# Mutating a nanobody against a Clostridium perfringens sensor histidine kinase

Target, a sensor histidine kinase (possibly a single domain): MAGASHELKTPIGIISGYAEGIKDGIVDHKDQGVYLDIIIDEAEKMNKLVMDMLELSKLEAGKIDLHIIDFSLTELTEEVLVKNSVDINKNNLTVIKNYSPTSDLYVQGDDFKIEQVLTNFVTNAIKYSEPNNQIIIDIKPVEEDKIYFSIENTGAHIPDSDINKIWTQFYRGDTSRNRGSRSTGLGLSIVKNLLQAHESEFGVMNTENGVKFYFTLKKSKEIDEVEEI

Starting nanobody: QVQLVESGGGLVQAGASLRLSCAASGSIFGGLLDTMGWYRQAPGKQRELVAAIIRRSINRNYADSVKGRFTISRDRAKNMVYLQMNSLKPEDTAVYYCNFEFYYGGTREESWGQGTQVTVSS

Predicted starting complex, target first:
Amino acid sequence: MAGASHELKTPIGIISGYAEGIKDGIVDHKDQGVYLDIIIDEAEKMNKLVMDMLELSKLEAGKIDLHIIDFSLTELTEEVLVKNSVDINKNNLTVIKNYSPTSDLYVQGDDFKIEQVLTNFVTNAIKYSEPNNQIIIDIKPVEEDKIYFSIENTGAHIPDSDINKIWTQFYRGDTSRNRGSRSTGLGLSIVKNLLQAHESEFGVMNTENGVKFYFTLKKSKEIDEVEEI
Amino acid sequence: QVQLVESGGGLVQAGASLRLSCAASGSIFGGLLDTMGWYRQAPGKQRELVAAIIRRSINRNYADSVKGRFTISRDRAKNMVYLQMNSLKPEDTAVYYCNFEFYYGGTREESWGQGTQVTVSS
Repeated sequence: MAGASHELKTPIGIISGYAEGIKDGIVDHKDQGVYLDIIIDEAEKMNKLVMDMLELSKLEAGKIDLHIIDFSLTELTEEVLVKNSVDINKNNLTVIKNYSPTSDLYVQGDDFKIEQVLTNFVTNAIKYSEPNNQIIIDIKPVEEDKIYFSIENTGAHIPDSDINKIWTQFYRGDTSRNRGSRSTGLGLSIVKNLLQAHESEFGVMNTENGVKFYFTLKKSKEIDEVEEI
Repeated sequence: QVQLVESGGGLVQAGASLRLSCAASGSIFGGLLDTMGWYRQAPGKQRELVAAIIRRSINRNYADSVKGRFTISRDRAKNMVYLQMNSLKPEDTAVYYCNFEFYYGGTREESWGQGTQVTVSS
């Protein structure tokens, strides 16, 4: 809770400062929209932090119930990539897909919670990729009964001293890499708890050219309910 | 924007099989496809759901009257939805319609095909 209070003080201060500027009449009417946009953005950051804190609290208390279904991990991955396509294009990133986007690999899991995991990994890969870089995604069967997912971005490695720390609450790497983002420092903590709840094998590693995040999920049987004879 | 064209209907004897195809043309760009399904309407009756695919789920929904006899499937690469109809009965006689449901910016939209006639004689 002490970390949350600290993380809330900054956006509160920004909101108060910009609101005071408008209230004191120092800001021309034509510029008030910019000040209001900043206030709205900071309020959204606070809302994100509060929602992440609530979710993490439920996960750590074991009070979150997973809604396990059989779903296509490849289709879900494609949906997440589409939702992030503007940012991928804006950063001139190439996505290398080591899977067939139109073939289904069915897994057992809570598809909304796995969407959170994928969104975190994809947005991190976009954020930490250097210009003209590649994002490489693998999805494949492993161990007879599991589907493996990984995403690798090309960029700076995680310092060896930080490899185990990135999963902890409020972790921030180099301050230059966390500047002004909507990062709460809770995203990977939530991912860790979600993947643990799915009994997933997951992790992070440095690769030759960057960083890879990965997880596994139980493979589903690809049988339509009507064909269950 | 999305246009659906059914094919594969016809006149068959009871116990026979037919495979209906639904070809989607156009684009759902900016939309999220939610449900793909087949409905049917017999003369003098209301249109009823026959089978549906909910996006990314492996599960398929079927009307009780067709469970075990009909199979819905899709080919995402070809934008096709199929209905395999086995062990056809005279009561399966109807016009069969393909339906896609999707969201554009939070608004639910749907598209219907023109329908294909299936007639099962005893």

The site is a largely acidic patch of helices, strands and loops. From the nanobody's CDR2, R55 forms a salt bridge with target E79, and R56 with target E79, D111 and E115. The backbones of binder R56 and I58 hydrogen-bond to those of target S72 and D70, while framework R74 and R76 pair with target E75 and D104.

All structures and outcomes here come from computation, and none is measured in a laboratory. Numbering runs sequentially along each chain rather than by an antibody scheme. Mutations are always in the binder, and each variant is compared with the parent sequence, the best design so far.

## R55->K and F102->Y

Problem: What follows from two conservative mutations, in CDR2 and CDR3?

Solution: R55->K with F102->Y is predicted to improve binding, and both enter the parent sequence. K55 gives up the salt bridge and only grazes target E75 and E79, while binder R76 gains a hydrogen bond to the backbone of target S103. Position 102 makes no lasting contact before or after. Neither mutation can be credited alone.

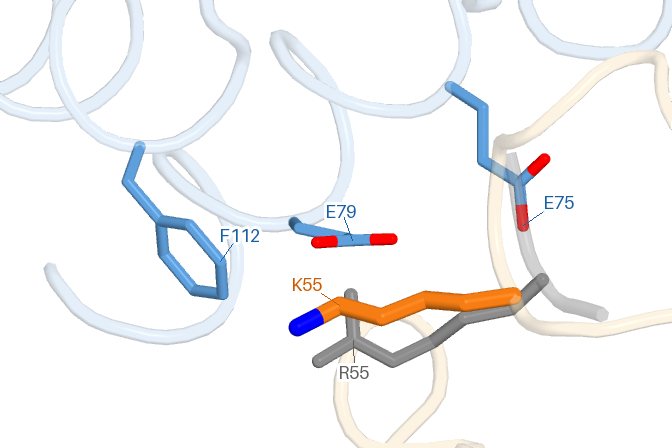
R55->K, with the old side chain gray, the new one orange, and target E75, E79 and F112 blue. Throughout, dashed lines are the polar contacts of just the one model drawn; the text goes by what most predictions agree on, which may be fewer bonds.

## R56->H and R108->Y

Problem: How do rings fare in place of arginines in CDR2 and CDR3?

Solution: R56->H with R108->Y is computed to be strongly unfavorable, and no reliable pose emerges. Besides its salt bridges, R56 rests against target E75, L76 and D111, whereas R108 has no stable partner. Histidine, shorter and mostly neutral, probably cannot satisfy this acidic cluster.

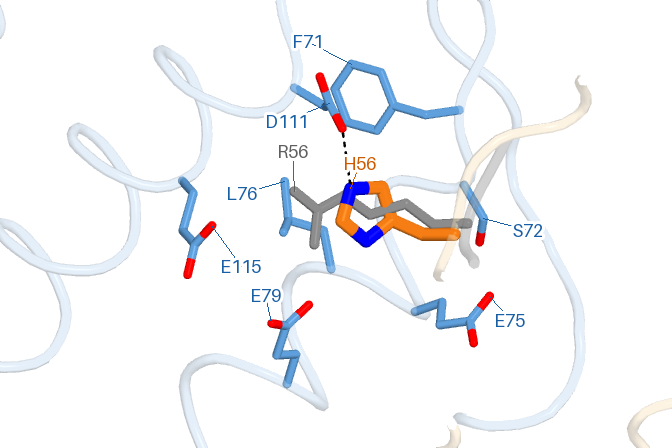
R56->H among target S72, E75, L76, E79, D111 and E115.

## G31->K and R56->Q

Problem: What if CDR1 gains a positive charge while CDR2 gives one up?

Solution: G31->K with R56->Q is predicted to impair binding severely, leaving the nanobody's position uncertain. G31 only skims target E79 in the parent sequence. The likelier cause is glutamine's inability to form salt bridges, though the mutations are not separated.

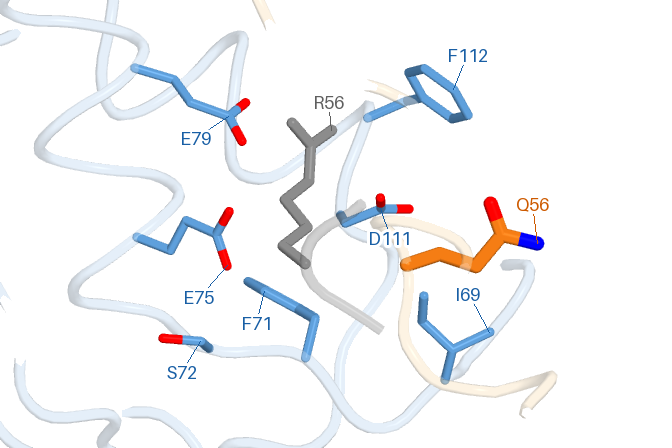
R56->Q, laid onto the parent's pose, near target S72, E75, E79 and D111.

## G31->V

Problem: What does a branched side chain do at this CDR1 glycine?

Solution: G31->V is computed to be favorable and is carried forward. The faint contact with target E79 disappears, as does binder R76's hydrogen bond to target S103, so contacts do not explain the gain. Valine may restrict the loop's flexibility.

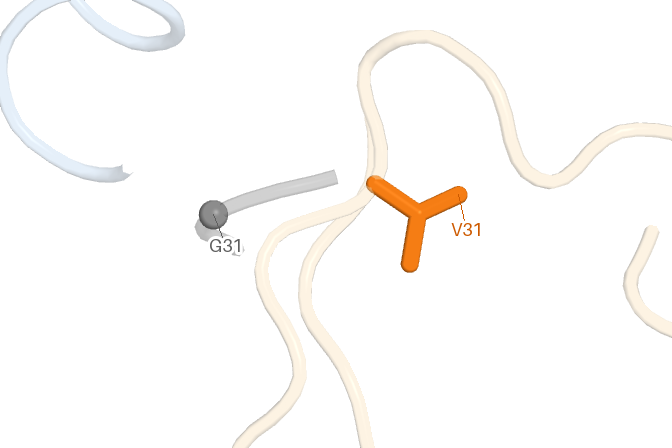
G31->V, with the old binder laid onto the new pose and no target residue close enough to draw.

## G30->F and I54->R

Problem: How does the design respond to larger side chains in CDR1 and CDR2?

Solution: G30->F with I54->R is predicted to impair binding greatly. In the parent sequence, G30 brushes target V82 and I54 has no regular contact. The variant cannot be placed reliably, and either mutation could be responsible.

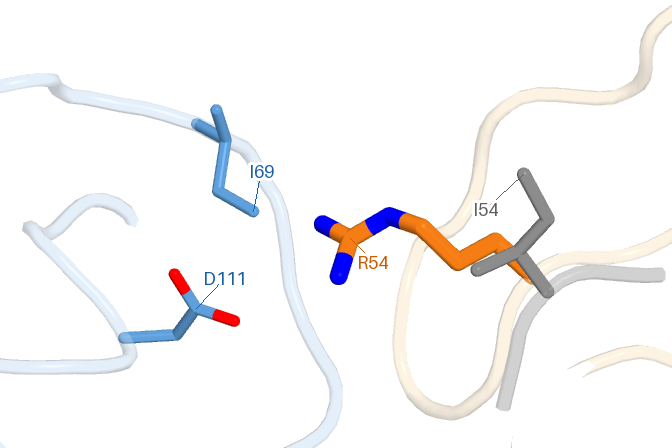
I54->R with target I69 and D111.

## L32->M

Problem: What happens when one hydrophobic CDR1 residue replaces another?

Solution: L32->M is computed to be highly unfavorable, with no dependable pose. L32 nestles against E79, V82 and K83 on a target helix. That fit may need leucine's branched shape, which the more flexible methionine lacks.

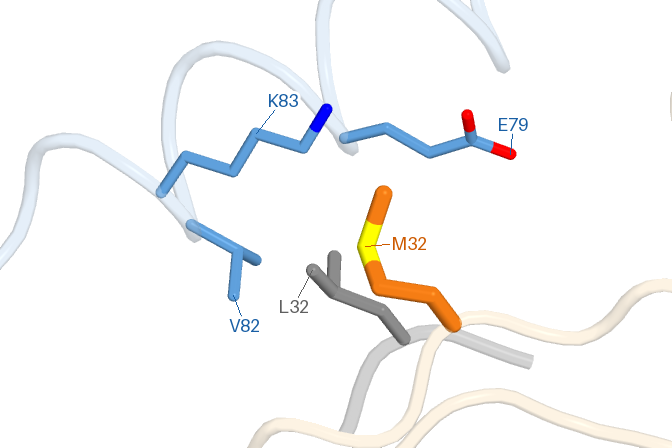
L32->M beside target E79, V82 and K83.

## R56->N and I58->V

Problem: What comes of shortening two CDR2 side chains?

Solution: R56->N with I58->V is predicted to impair binding sharply, and the pose becomes uncertain. Asparagine lacks arginine's reach and charge, while valine trims a side chain that lies against target D70, Y106, E222 and I223. The similar outcomes of all the R56 replacements implicate that position, although none is tested alone.

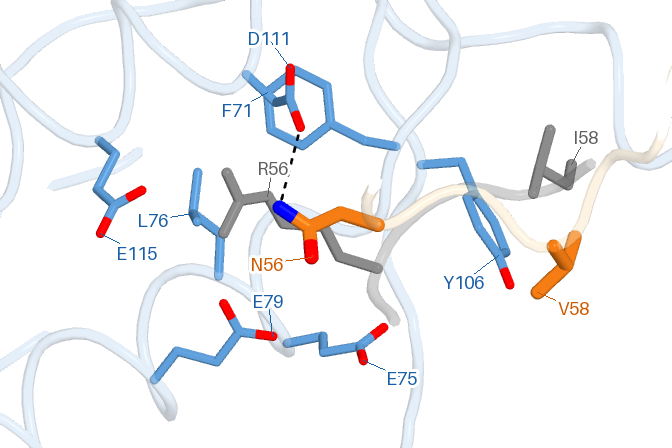
R56->N and I58->V with target E75, E79, Y106, D111 and E115.

## T35->V and S57->R

Problem: What is the effect of replacing hydroxyl-bearing residues in CDR1 and CDR2?

Solution: Together, T35->V and S57->R are predicted to improve binding, and both are kept. S57 hardly meets target D70, but R57 lies against target I69, plausibly through its long aliphatic stem. Binder K55 also gains a salt bridge with target E79. Position 35 has no persistent contact either way, but may contribute indirectly.

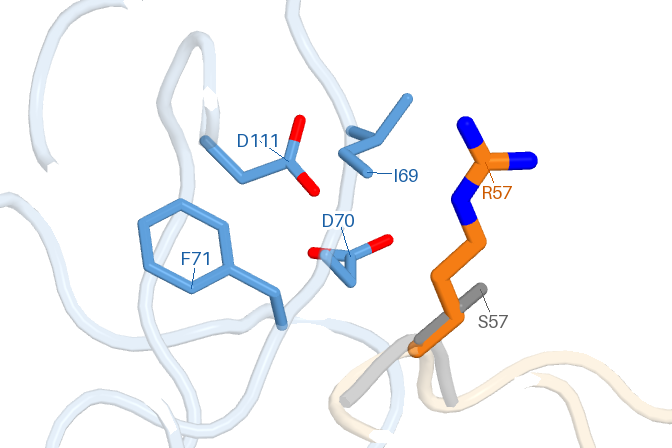
S57->R near target I69, D70, F71 and D111.

## N59->T

Problem: How does threonine compare with asparagine in CDR2?

Solution: N59->T is computed to be unfavorable, so the parent sequence stays. A light touch on target E222 is lost and the pose moves. Threonine's branching may alter the backbone next to binder I58.

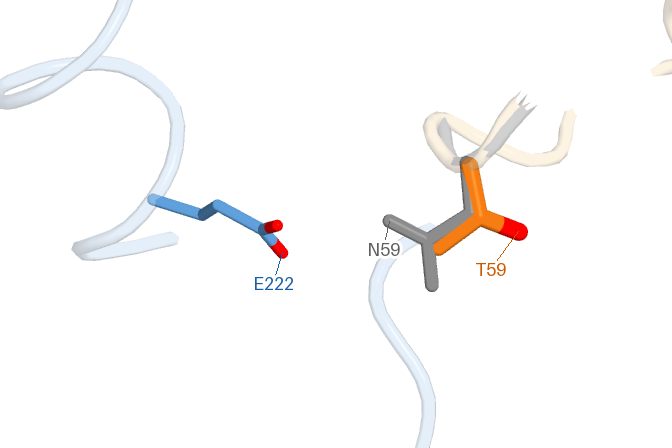
N59->T with target E222.

## Y103->D and T107->E

Problem: What do added negative charges do in CDR3?

Solution: Y103->D with T107->E leaves predicted binding about the same and is not adopted. Neither position engages the target before or after, which may be why the acidic site tolerates these charges.

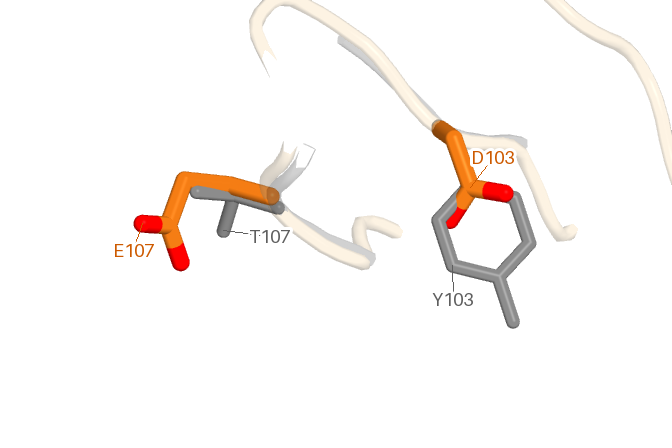
Y103->D and T107->E, with no target residue near enough to show.

## F29->P and L33->I

Problem: How does CDR1 fare with a proline and an isoleucine?

Solution: F29->P with L33->I is predicted to impair binding. Neither position holds a target contact in either design, so the contacts offer no explanation. A reshaped loop around binder L32 is one possibility.

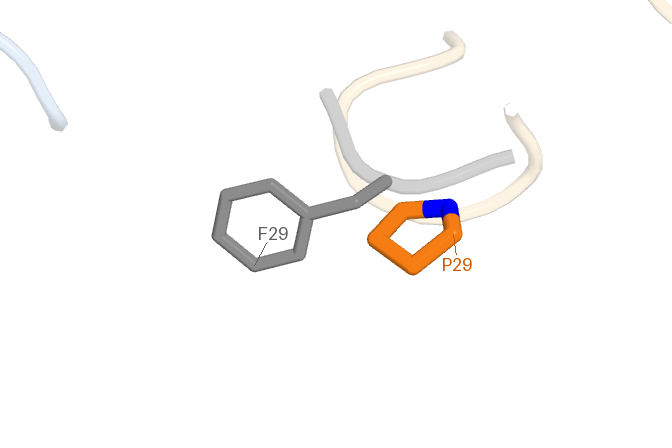
F29->P, with no target residue in drawing range.

## M36->H and T107->E

Problem: What if the CDR3 glutamate is paired with a CDR1 histidine?

Solution: M36->H with T107->E is computed to be very unfavorable, and no trustworthy pose results. Neither original residue has a stable target contact. Since T107->E is tolerated alongside Y103->D, suspicion falls on M36->H.

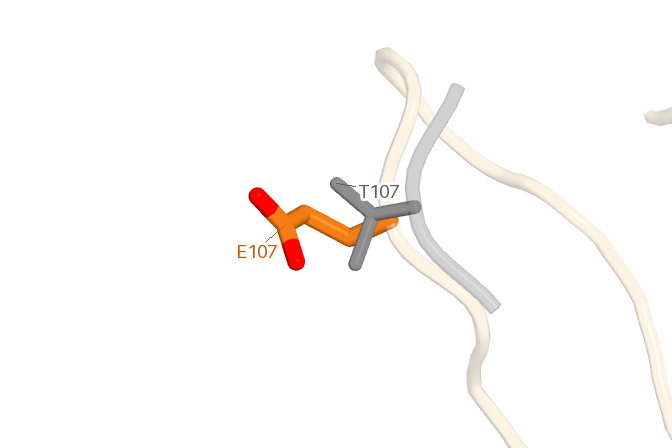
T107->E, with no target residue close enough to appear.

## I28->V and G105->E

Problem: What results from a smaller CDR1 residue and an acidic one in CDR3?

Solution: I28->V with G105->E is computed to be roughly neutral, and the parent sequence is retained. Consistent with this, neither the old nor the new residues settle against the target.

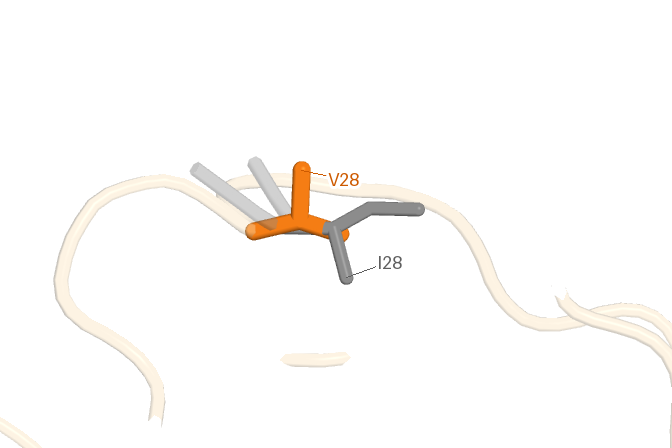
I28->V, with no target residue near enough to draw.

## I54->R

Problem: What does this CDR2 arginine do by itself?

Solution: Alone, I54->R is predicted to impair binding heavily. Where I54 has no lasting partner, R54 just reaches target I229, and the pose shifts. Binder R56 gains packing against target E79, but binder I58 loses its backbone hydrogen bond to target D70 and its packing against target E222. The new arginine seems to disturb CDR2's alignment with the target strand.

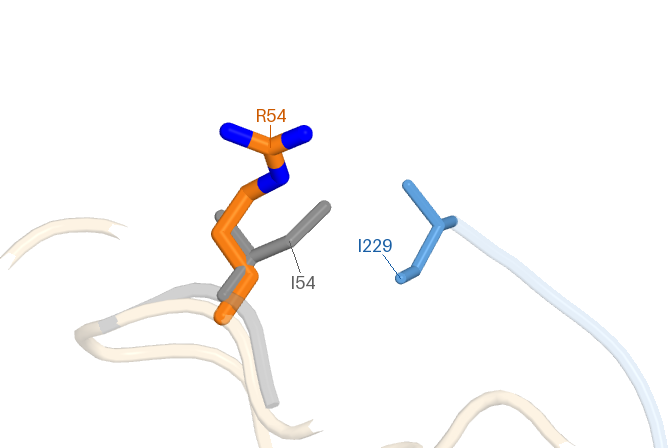
I54->R with target I229.

## M36->H

Problem: How does the CDR1 histidine behave on its own?

Solution: M36->H is computed to be strongly unfavorable by itself, with no convincing pose. M36 makes no regular target contact, but this position usually points into a nanobody's core, where a polar ring could unsettle the loops.

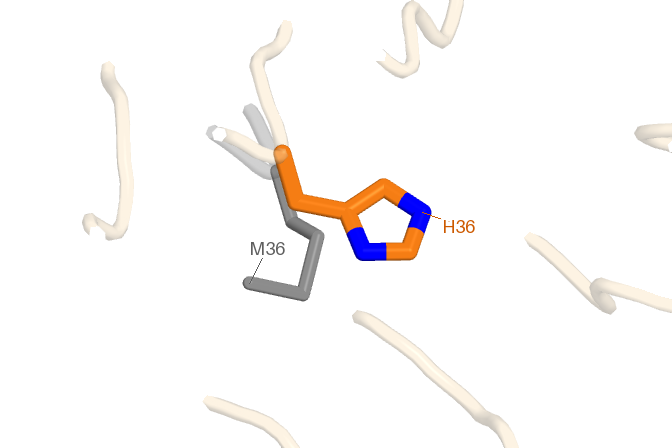
M36->H, with no target residue close enough to show.

## F29->P and M36->H

Problem: What happens when these CDR1 mutations are combined?

Solution: F29->P with M36->H is predicted to impair binding greatly. Neither position contacts the target steadily, yet binder V31 now leans on target E79 and V82, while binder L32 loses its packing against E79. This suggests a rearranged CDR1.

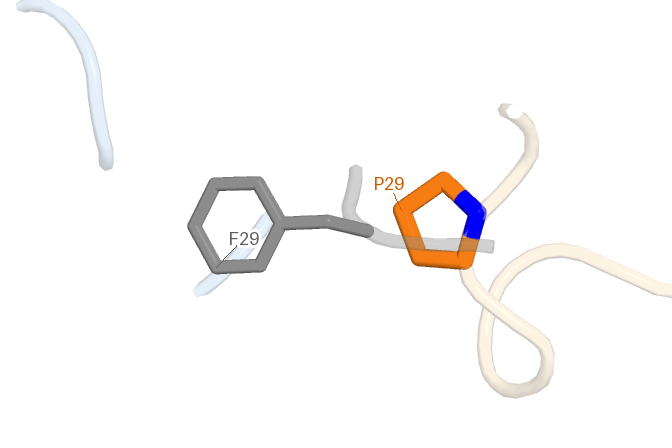
F29->P, with no target residue within drawing distance.

## The resulting design

The best design overall: QVQLVESGGGLVQAGASLRLSCAASGSIFGVLLDVMGWYRQAPGKQRELVAAIIKRRINRNYADSVKGRFTISRDRAKNMVYLQMNSLKPEDTAVYYCNFEYYYGGTREESWGQGTQVTVSS

It carries G31->V, T35->V, R55->K, S57->R and F102->Y. Together they are predicted to improve binding greatly over the start, although the modelled interface is only moderately confident.

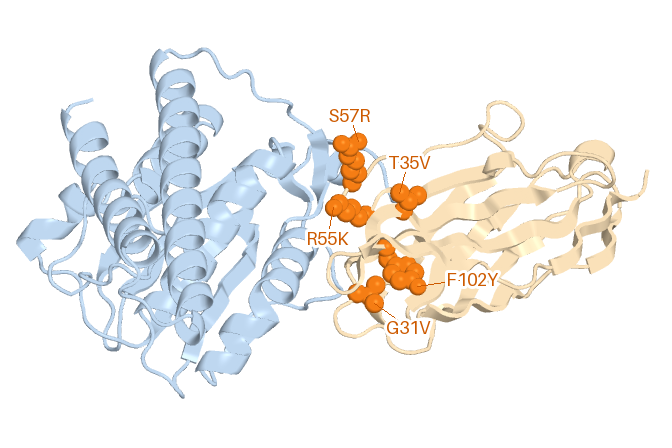
The final complex, with the target pale blue, the binder pale orange and the mutated side chains as orange spheres.

## What this target wants

The predictions favor a positively charged CDR2 whose backbone pairs with target D70 and S72. Binder R56 appears central, with the length and charge to reach target E79, D111 and E115. Around it, binder K55 pairs with target E79, binder R57 covers target I69, and framework R74 and R76 meet target E75 and D104. Branched hydrophobic side chains supply further packing: binder L32 on the helix at target V82, and binder I58 beside target Y106.

Away from direct contact, the predictions favor valine at binder position 31 and tolerate the acidic CDR3 mutations tried. They disfavor L32->M, M36->H, N59->T and the variants that replace R56 or introduce P29. They also disfavor I54->R: even against an acidic site, added positive charge needs a position that can accommodate it.